Substitutions in a nanobody against Histomonas meleagridis flavodoxin

The target is flavodoxin from Histomonas meleagridis, possibly a single domain of the full protein. The site combines a helical surface, which carries lysines and aliphatic side chains, with loops that present tryptophans, arginines and a glycine-rich stretch of backbone.

Target sequence: MIFLITSLMRISSLEGKKVLVAFYTKTGTTKQVADIIKENIDGDIFQIQTLTPYPDDHDMLIGQVKKELKNENFPEIVSKGDIANYGVIFVGSPCWWSRLSCPVATFLKSSNFSGKIIIPFVTHGGSGIAFTVNDIKKYAPGAKVLGGAAFGDKRWVRQFQRSEVEHWLNGINL

The binder is a 112-residue nanobody (VHH), starting from this sequence: EVQLVESGGGLVQAGGSLRLSCVASGIIVELEELAWYRQPPGNERDWVATISDFGAAYADSVKGRFTVSRDNAKNTLYLQMNSLEPEDTATYYCWDVLKRIWGQGTLVTVSS

Backbone model:
């Protein structure tokens, strides 16, 4: 109980705003970050899901994503959710091929984000944040897109620590 | 098995330039998504730059000074480092993002 109350007080710049945490994850790493954000804010959570799952095989995954990016033929998602009543939206994505994941691109293109604040969070296997924030700006025209943060998977780089996410959240200034 | 070997490190004065290379050896391998990292003495490895078929991206601390490129015919990734500062002193590593392979590192020392 005390940690939950303390965590909610850490993010005072979000006070009085209706917040959504929207994310896509294939392997669960982006979900781990999203869950930490949700534990530290008073808001709703929305997991973006593709109609057809990506293959589990790594080579098949990277090949399919490469084709989607080349052709800009992004996958359909199960639901675009309802973003209308949220002023602040955390947008979470793995970084694939140095780009925003295609399901998140579909999510952003599916609704009007004008006038909303987007706070990116990115997980990666060593690409860094790369072009992901620029892609969010491209697919959510009229939104105020913050610089975001990148969190590495320890299996490939150094796995992020919970404290890194919490420190980043405490530094958010709208 | 693919191996990555960095070279081109050394001692350089502030304001100088160096060109690092990362050569993939073994089986013929298309270099698809590659990154440079650096590890300052006593610190963690920091992201520097990433290049793929979809472009090149840079950390803010090196943007405008460093240029990443690749030559797939030679299986080589390059990092051109200009306007070097003492804060750029680090061991530089290449990383194959998709194959998840580190190079061995090459030391860059920038003296004032």
């Amino acid at each position: 109980m005390i940690f939950l109350i303390t965590s909610l007080m850490r993010i005072s710049s979000l006070e009085g705003k209706k917040v959504l945490v929207a994310f896509y994850t294939k392997t669960g790493t982006t979900k781990q970050v999203a869950d930490i954000i949700k534990e530290n804010i008073d808001g709703d959570i929305f997991q973006i899901q593709t109609l057809t799952p990506y293959p589990d095989d790594h080579d098949m995954l990277i090949g399919q994503v490469k084709k989607e990016l080349k052709n800009e033929n992004f996958p359909e998602i199960v639901s675009k959710g309802d973003i209308a009543n949220y002023g602040v939206i955390f947008v979470g994505s793995p970084c694939w091929w140095s780009r925003l994941s295609c399901p998140v691109a579909t999510f952003l293109k599916s609704s009007n984000f004008s006038g909303k604040i987007i706070i990116p969070f990115v997980t990666h296997g060593g690409s860094g944040i790369a072009f992901t924030v620029n892609d969010i700006k491209k697919y959510a025209p009229g939104a105020k897109v913050l610089g975001g943060a990148a969190f590495g998977d320890k299996r490939w780089v150094r796995q992020f620590q919970r404290s890194e996410v919490e420190h980043w959240l405490n530094g958010i200034n709208l | 098995e693919v191996q990555l070997v960095e070279s081109g490190g050394g001692l350089v004065q502030a304001g100088g330039s160096l060109r690092l290379s990362c050569v993939a050896s073994g089986i013929i391998v298309e270099l698809e998504e590659l990154a440079w990292y650096r590890q300052p003495p006593g610190n963690e490895r920091d992201w520097v730059a990433t290049i793929s078929d979809f472009g090149a991206a840079y950390a803010d601390s090196v943007k405008g000074r460093f240029t990443v490129s690749r030559d797939n015919a030679k299986n080589t990734l390059y990092l051109q480092m200009n306007s070097l500062e003492p804060e750029d002193t680090a061991t530089y590593y290449c990383w194959d993002v998709l194959k998840r392979i580190w190079g061995q590192g090459t030391l860059v020392t920038v003296s004032s």

All structures here are computed, so every effect on binding is a prediction rather than a measurement. Numbering runs sequentially along each chain and follows no antibody scheme.

At the start, binder Glu32, Glu33, Ser52, Phe54 and Leu98 surround target Trp97, while binder Glu32 and Asp53 form salt bridges with target Lys66. Binder Tyr37, Trp47, Thr50 and Trp95 hydrogen-bond to the target backbone from Gly125 to Ser127. Each step modifies the best design so far, called the reference, and is compared with it.

Step 1 flags Glu30Trp/Phe54Gln for a large predicted gain in affinity. Binder position 30, in CDR1, has no steady target contact before or after. In CDR2, Phe54 lies against target Lys66, Leu69, Lys70, Trp97 and Arg99, with a backbone hydrogen bond to the last. Gln54 confines itself to target Trp97, Ser98 and Arg99 and hydrogen-bonds to the arginine. Binder Asp53 trades its salt bridge for packing and a hydrogen bond with target Trp97. An amide may suit the polar surroundings of the arginine better than a ring, although neither substitution is tested alone. Both enter the reference.

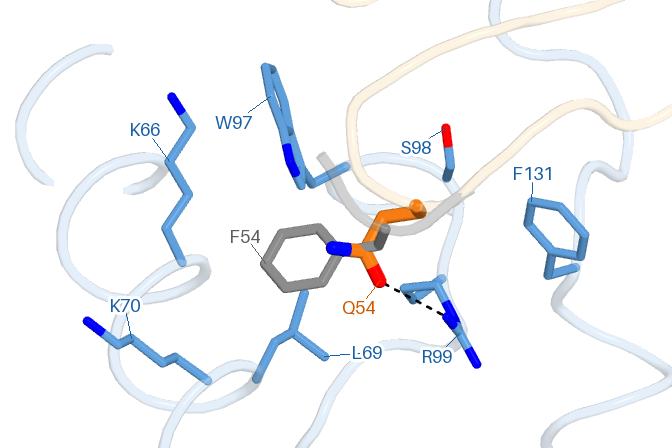
Phe54Gln near target Lys66, Leu69, Lys70, Trp97, Ser98 and Arg99, with the old side chain gray, the new one orange and target residues blue. Each close-up shows one of several predicted models, with close polar atoms joined by dashes; only those that persist from model to model count as bonds in the text.

Under Asp53Phe/Leu98Tyr, step 2, the interface is predicted to become stronger. Binder Asp53 touches only target Trp97, whereas Phe53 gives up that hydrogen bond and spreads across target Lys66, Leu69, Lys70 and Trp97. In CDR3, Tyr98 keeps the leucine's contacts with target His58 and Trp97 and adds Ile62. It also hydrogen-bonds to the backbone of target Trp97 and, through its own backbone, to target His58. Binder Gln54 loses its packing on target Trp97 and Ser98, and binder Trp102 leaves target Val157. The gain plausibly comes from covering the helix's leucine and lysine stems again, from the tyrosine's added bonds, or from both. The pair is carried forward.

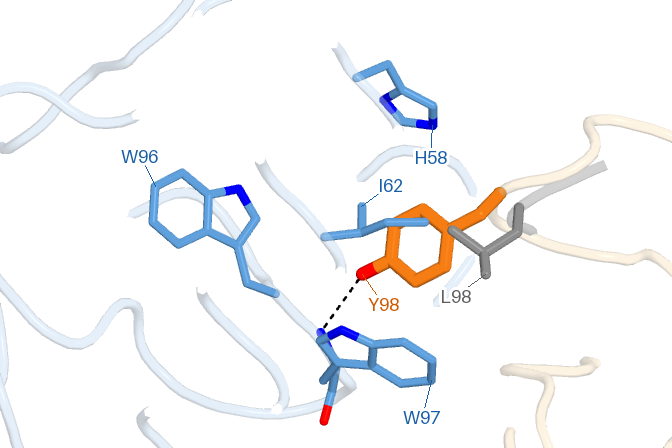
Leu98Tyr beside target His58, Ile62, Trp96 and Trp97.

Step 3 modifies the binder through Phe53Tyr/Arg100Val, and its predicted affinity falls. Tyr53 gains a hydrogen bond to the backbone of target Lys66 but no longer covers Leu69 and Lys70. In CDR3, Val100 touches target Arg155 where the arginine rested on target Trp156. Hydrogen bonds from binder Tyr98 to target His58 and from binder Trp102 to the target Trp156 backbone also disappear. One new bond seems poor compensation for losses on two parts of the site, and the reference stays.

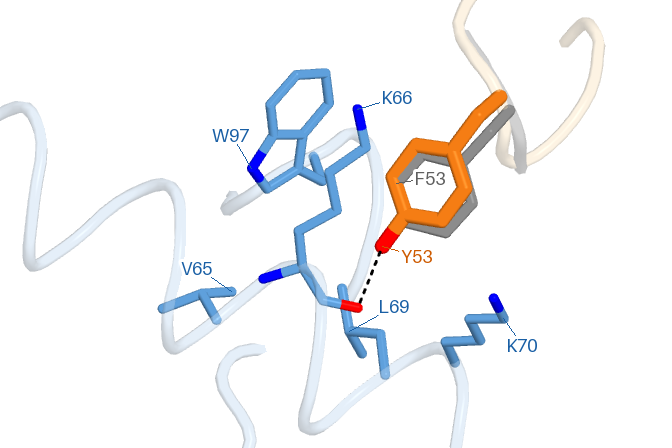
Phe53Tyr beside target Val65, Lys66, Leu69, Lys70 and Trp97.

What Ser52Ile/Gln54Asn does in step 4 is sharply reduce predicted binding. In the reference, binder Ser52 sits against target Trp97 and binder Gln54 bonds to target Arg99. The variant cannot be placed reliably on the target, so its contacts are unknown. A branched isoleucine may crowd the tryptophan, and the shorter amide may fall short of the arginine.

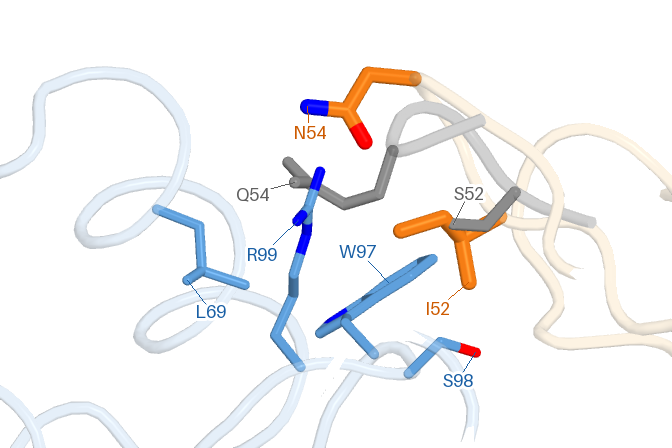
Ser52Ile/Gln54Asn with target Leu69, Trp97, Ser98 and Arg99.

With the reference as the baseline, Leu31Tyr/Arg100Asn in step 5 greatly lowers predicted affinity. Binder position 31 only grazes target Lys66 and Trp97 with either side chain. Asn100 shifts from target Trp156 to Arg155, and binder Tyr98 and Trp102 lose the same hydrogen bonds as in step 3. The repetition suggests that the long arginine helps seat CDR3, though both steps include a second substitution.

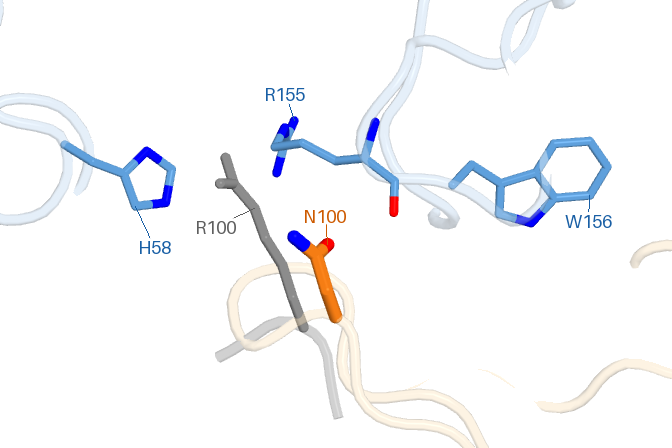
Arg100Asn near target His58, Arg155 and Trp156.

Step 6 flags Glu32Met/Ala56Phe for a large predicted loss of affinity. Before and after, binder position 32 merely brushes target Trp97, as position 56 does target Phe131. Binder Trp102 gains packing on target Trp156, while binder Trp95 loses target Val157. These small shifts do not explain the outcome.

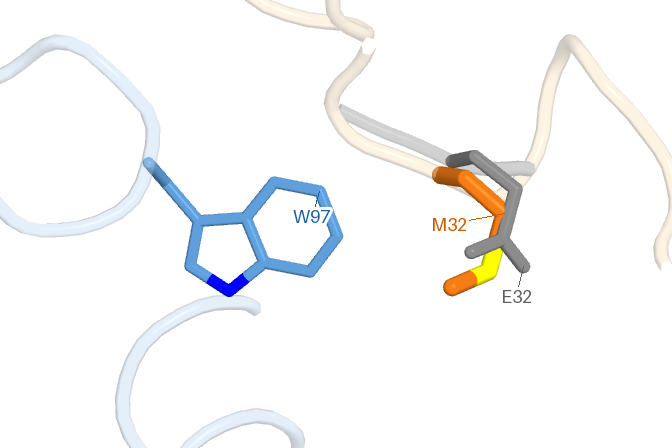
Glu32Met beside target Trp97.

Under Glu33Pro/Phe53Arg, step 7, the interface is expected to become far weaker. Binder Glu33 normally lies against target Trp97 and hydrogen-bonds to both the side chain and backbone of target Ser98. A proline side chain cannot make those bonds, and Arg53 would bring positive charge toward target Lys66 and Lys70. Either could be responsible, but the model gives no dependable complex to inspect.

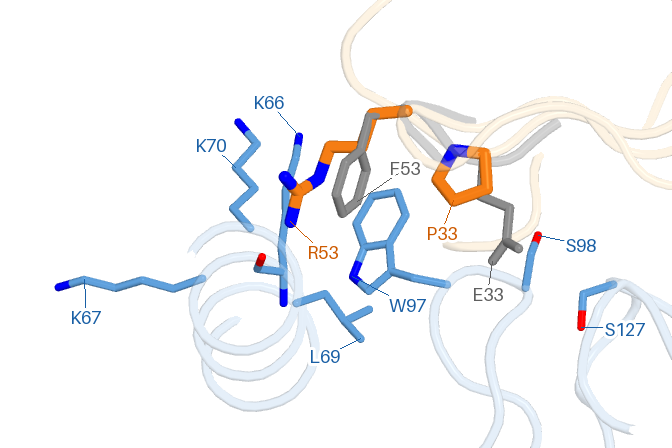
Glu33Pro/Phe53Arg laid onto the reference pose, near target Lys66, Leu69, Lys70, Trp97 and Ser98.

Step 8 alters the binder through Glu33Gln/Phe53Asp, and computed affinity drops. Gln33 keeps the contact with target Trp97 and one hydrogen bond to Ser98, but loses the bond to that serine's backbone. Asp53 bonds to target Trp97 and abandons the helix, forming no salt bridge with its lysines. Despite a new bond from binder Tyr98 to target Asp59, the salt bridge from binder Glu44 to target Arg158 and the bond from binder Trp95 to target Gly125 are lost. The result is consistent with the helix preferring nonpolar cover to an opposite charge.

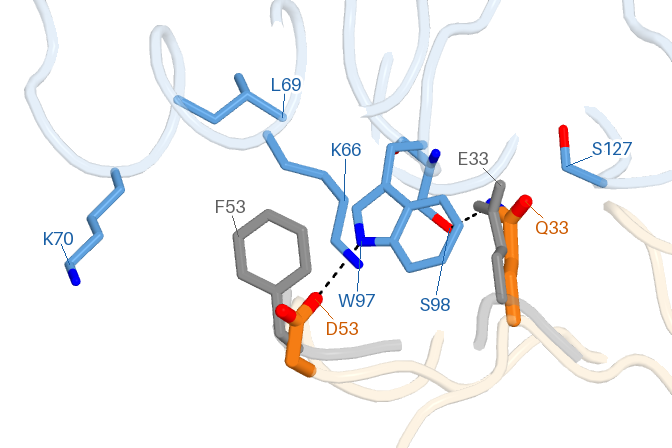
Glu33Gln/Phe53Asp with target Lys66, Leu69, Lys70, Trp97 and Ser98.

The effect of Gly55Phe/Tyr98Ile in step 9 is to cut predicted binding severely, and no trustworthy pose emerges. Isoleucine lacks the ring and hydroxyl of the tyrosine that fits among target His58, Ile62 and Trp97. Binder Gly55 hardly reaches target Phe131, but it may allow a CDR2 turn that larger residues strain.

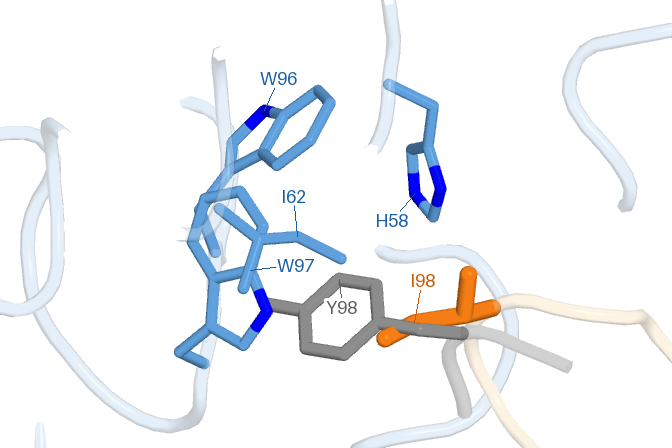
Tyr98Ile beside target His58, Ile62, Trp96 and Trp97.

Relative to the reference, Glu33Thr/Gly55Met in step 10 lowers predicted affinity by a wide margin. The binder's placement is uncertain, so only the old contacts offer guidance. Threonine is probably too short to reproduce the glutamate's bonds to target Ser98, and methionine again removes the flexible CDR2 glycine.

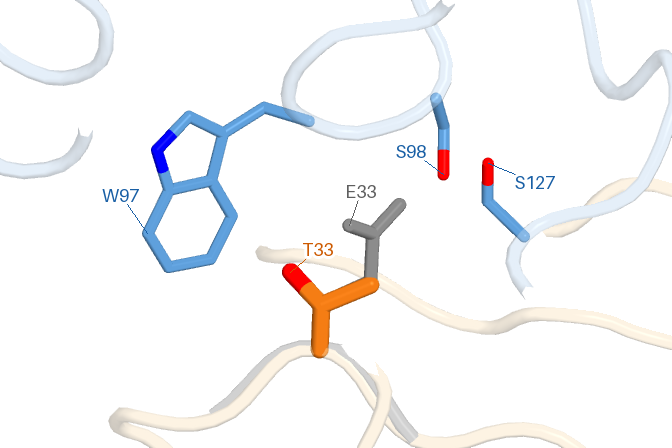
Glu33Thr laid onto the reference pose, near target Trp97, Ser98 and Ser127.

Step 11 flags Gly55Phe/Arg100Leu for a steep predicted loss of affinity. It removes both the CDR2 glycine and the arginine that rests on target Trp156, and the model settles on no convincing complex. Both positions appear in earlier losing pairs, but their shares of this loss cannot be separated.

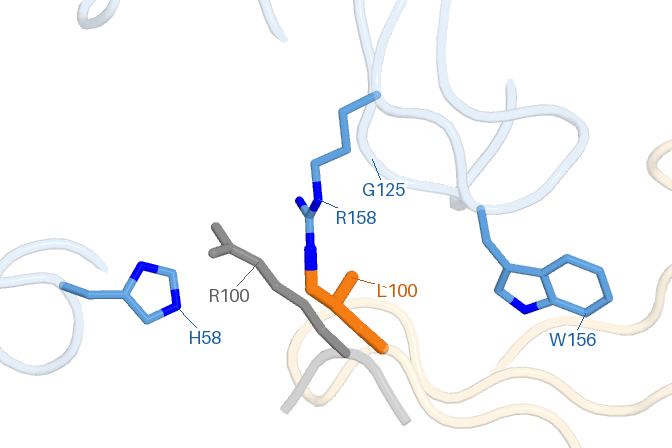
Arg100Leu near target His58, Gly125, Trp156 and Arg158.

Under Thr50His/Val97Glu, step 12, the modelled interface becomes much weaker. Binder Thr50 and Val97 both lie against target Ser127 in the reference, and the threonine hydrogen-bonds to its backbone. The new contacts cannot be read with confidence. This close approach may leave little room for an imidazole and too little water for a carboxylate.

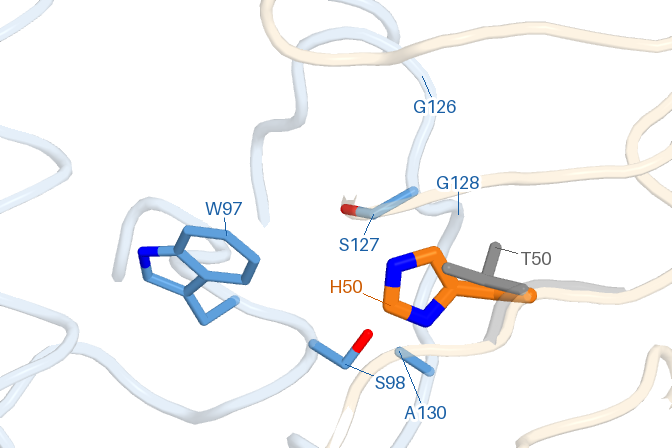
Thr50His laid onto the reference pose, near target Ser98, Gly126, Ser127 and Gly128.

Step 13 changes the binder through Thr50Phe/Tyr98Arg, and its expected affinity falls sharply. Phe50 puts bulk where a small hydroxyl-bearing residue meets target Ser127. Arg98 puts a flexible, charged chain where a ring meets target Ile62 and Trp97. Both look like poor matches, though no reliable pose is available to confirm either.

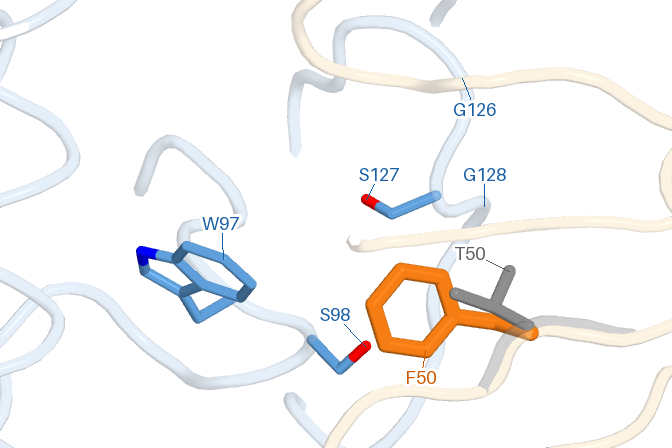
Thr50Phe laid onto the reference pose, near target Trp97, Ser98, Gly126, Ser127 and Gly128.

What Thr50Ile/Gln54Asn does in step 14 is greatly reduce predicted binding. Ile50 still touches target Ser127 but loses the hydrogen bond, and binder Val97 loses contact with that serine. Asn54 still touches target Arg99 but bonds to the target Trp97 backbone instead. Keeping the neighbors while losing the original hydrogen bonds appears costly, at one position or both.

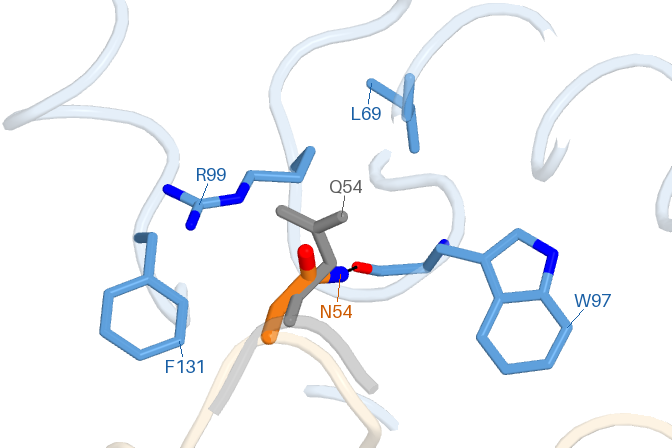
Gln54Asn beside target Leu69, Trp97, Arg99 and Phe131.

Against the reference, Gln54Phe/Tyr98Leu in step 15 lowers predicted affinity steeply. Both substitutions restore starting residues. Phe54 lacks the hydrogen bond to target Arg99 and spreads onto target Leu69, Lys70 and Trp97, while binder Phe53 loses target Leu69 and Trp97. The adjacent rings seem to compete for one patch. Leu98 also gives up packing on target His58 and the bond to the target Trp97 backbone.

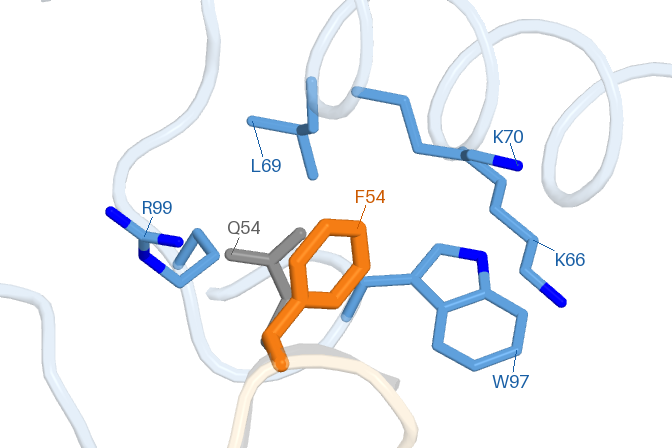
Gln54Phe with target Lys66, Leu69, Lys70, Trp97 and Arg99.

Step 16 flags Ser52Asn/Gln54Phe for a large drop in computed affinity. Asn52 adds a hydrogen bond to the target Trp97 backbone, but Phe54 again forgoes the bond to target Arg99 and takes target Leu69 from binder Phe53. Binder Glu44 also parts from target Arg158. This supports the idea that a second ring interferes with the first.

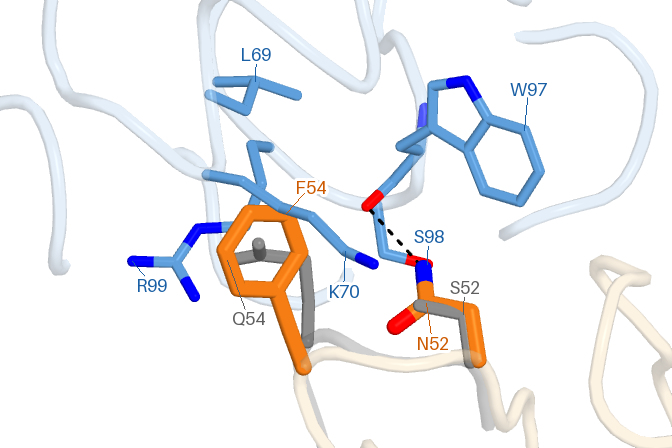
Ser52Asn/Gln54Phe with target Leu69, Lys70, Trp97, Ser98 and Arg99.

Under Thr50Tyr/Tyr98Leu, step 17, the interface is predicted to become far weaker, with no credible bound arrangement. Tyr50 retains a hydroxyl, but probably holds it too far out to replace the threonine's bond to target Ser127. Leu98 removes the ring beside target His58 and Trp97. The reference is unchanged.

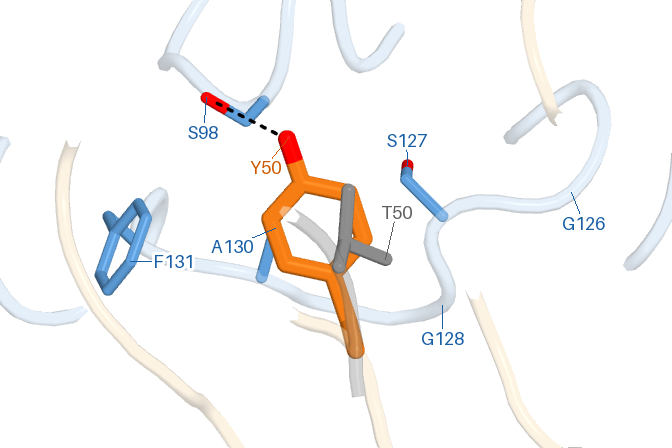
Thr50Tyr near target Gly126, Ser127, Gly128, Ala130 and Phe131.

The best design overall is the one from step 2, Glu30Trp/Asp53Phe/Phe54Gln/Leu98Tyr. It is predicted to bind far better than the start, and its interface is modelled with confidence.

Final sequence: EVQLVESGGGLVQAGGSLRLSCVASGIIVWLEELAWYRQPPGNERDWVATISFQGAAYADSVKGRFTVSRDNAKNTLYLQMNSLEPEDTATYYCWDVYKRIWGQGTLVTVSS

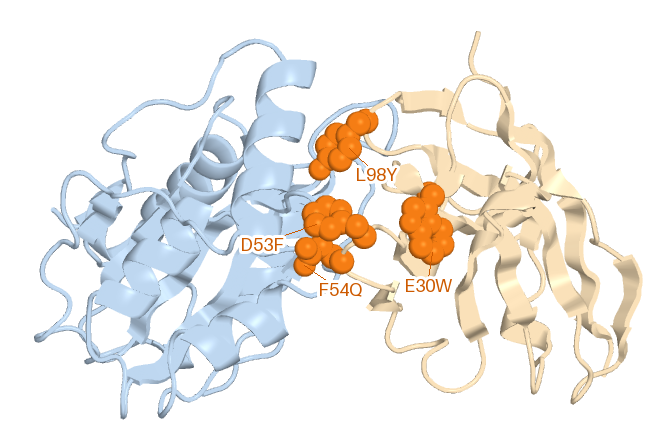
The whole final complex, with the target pale blue, the binder pale orange and the side chains that differ from the start as orange spheres.

The predictions favor a binder that encloses target Trp97 and matches the chemistry on each side of it. Toward the helical surface, that means a single nonpolar ring in CDR2, Phe53, over target Lys66, Leu69 and Lys70, and a tyrosine at binder position 98 that both packs and hydrogen-bonds. On the loop side, it means a small Ser52 in the binder, with Glu33 bonding twice to target Ser98 and Gln54 reaching target Arg99. Binder Trp30 is carried along without an evident interface role.

Along the target's glycine-rich loop, the favored design makes hydrogen bonds to the backbone from binder Tyr37, Trp47, Thr50 and Trp95, with a compact Val97 alongside. Binder Arg100 and Trp102 hold target Trp156, and binder Glu44 pairs with target Arg158. Of this group, only positions 50, 97 and 100 are varied here.

The predictions disfavor larger or purely nonpolar residues at binder position 50, charge at 53, a shorter amide or a competing ring at 54, and replacement of Glu33, Gly55, Tyr98 or Arg100. Positions with little target contact are not necessarily free to change. Because every step makes two substitutions, each of these single-position preferences remains an inference.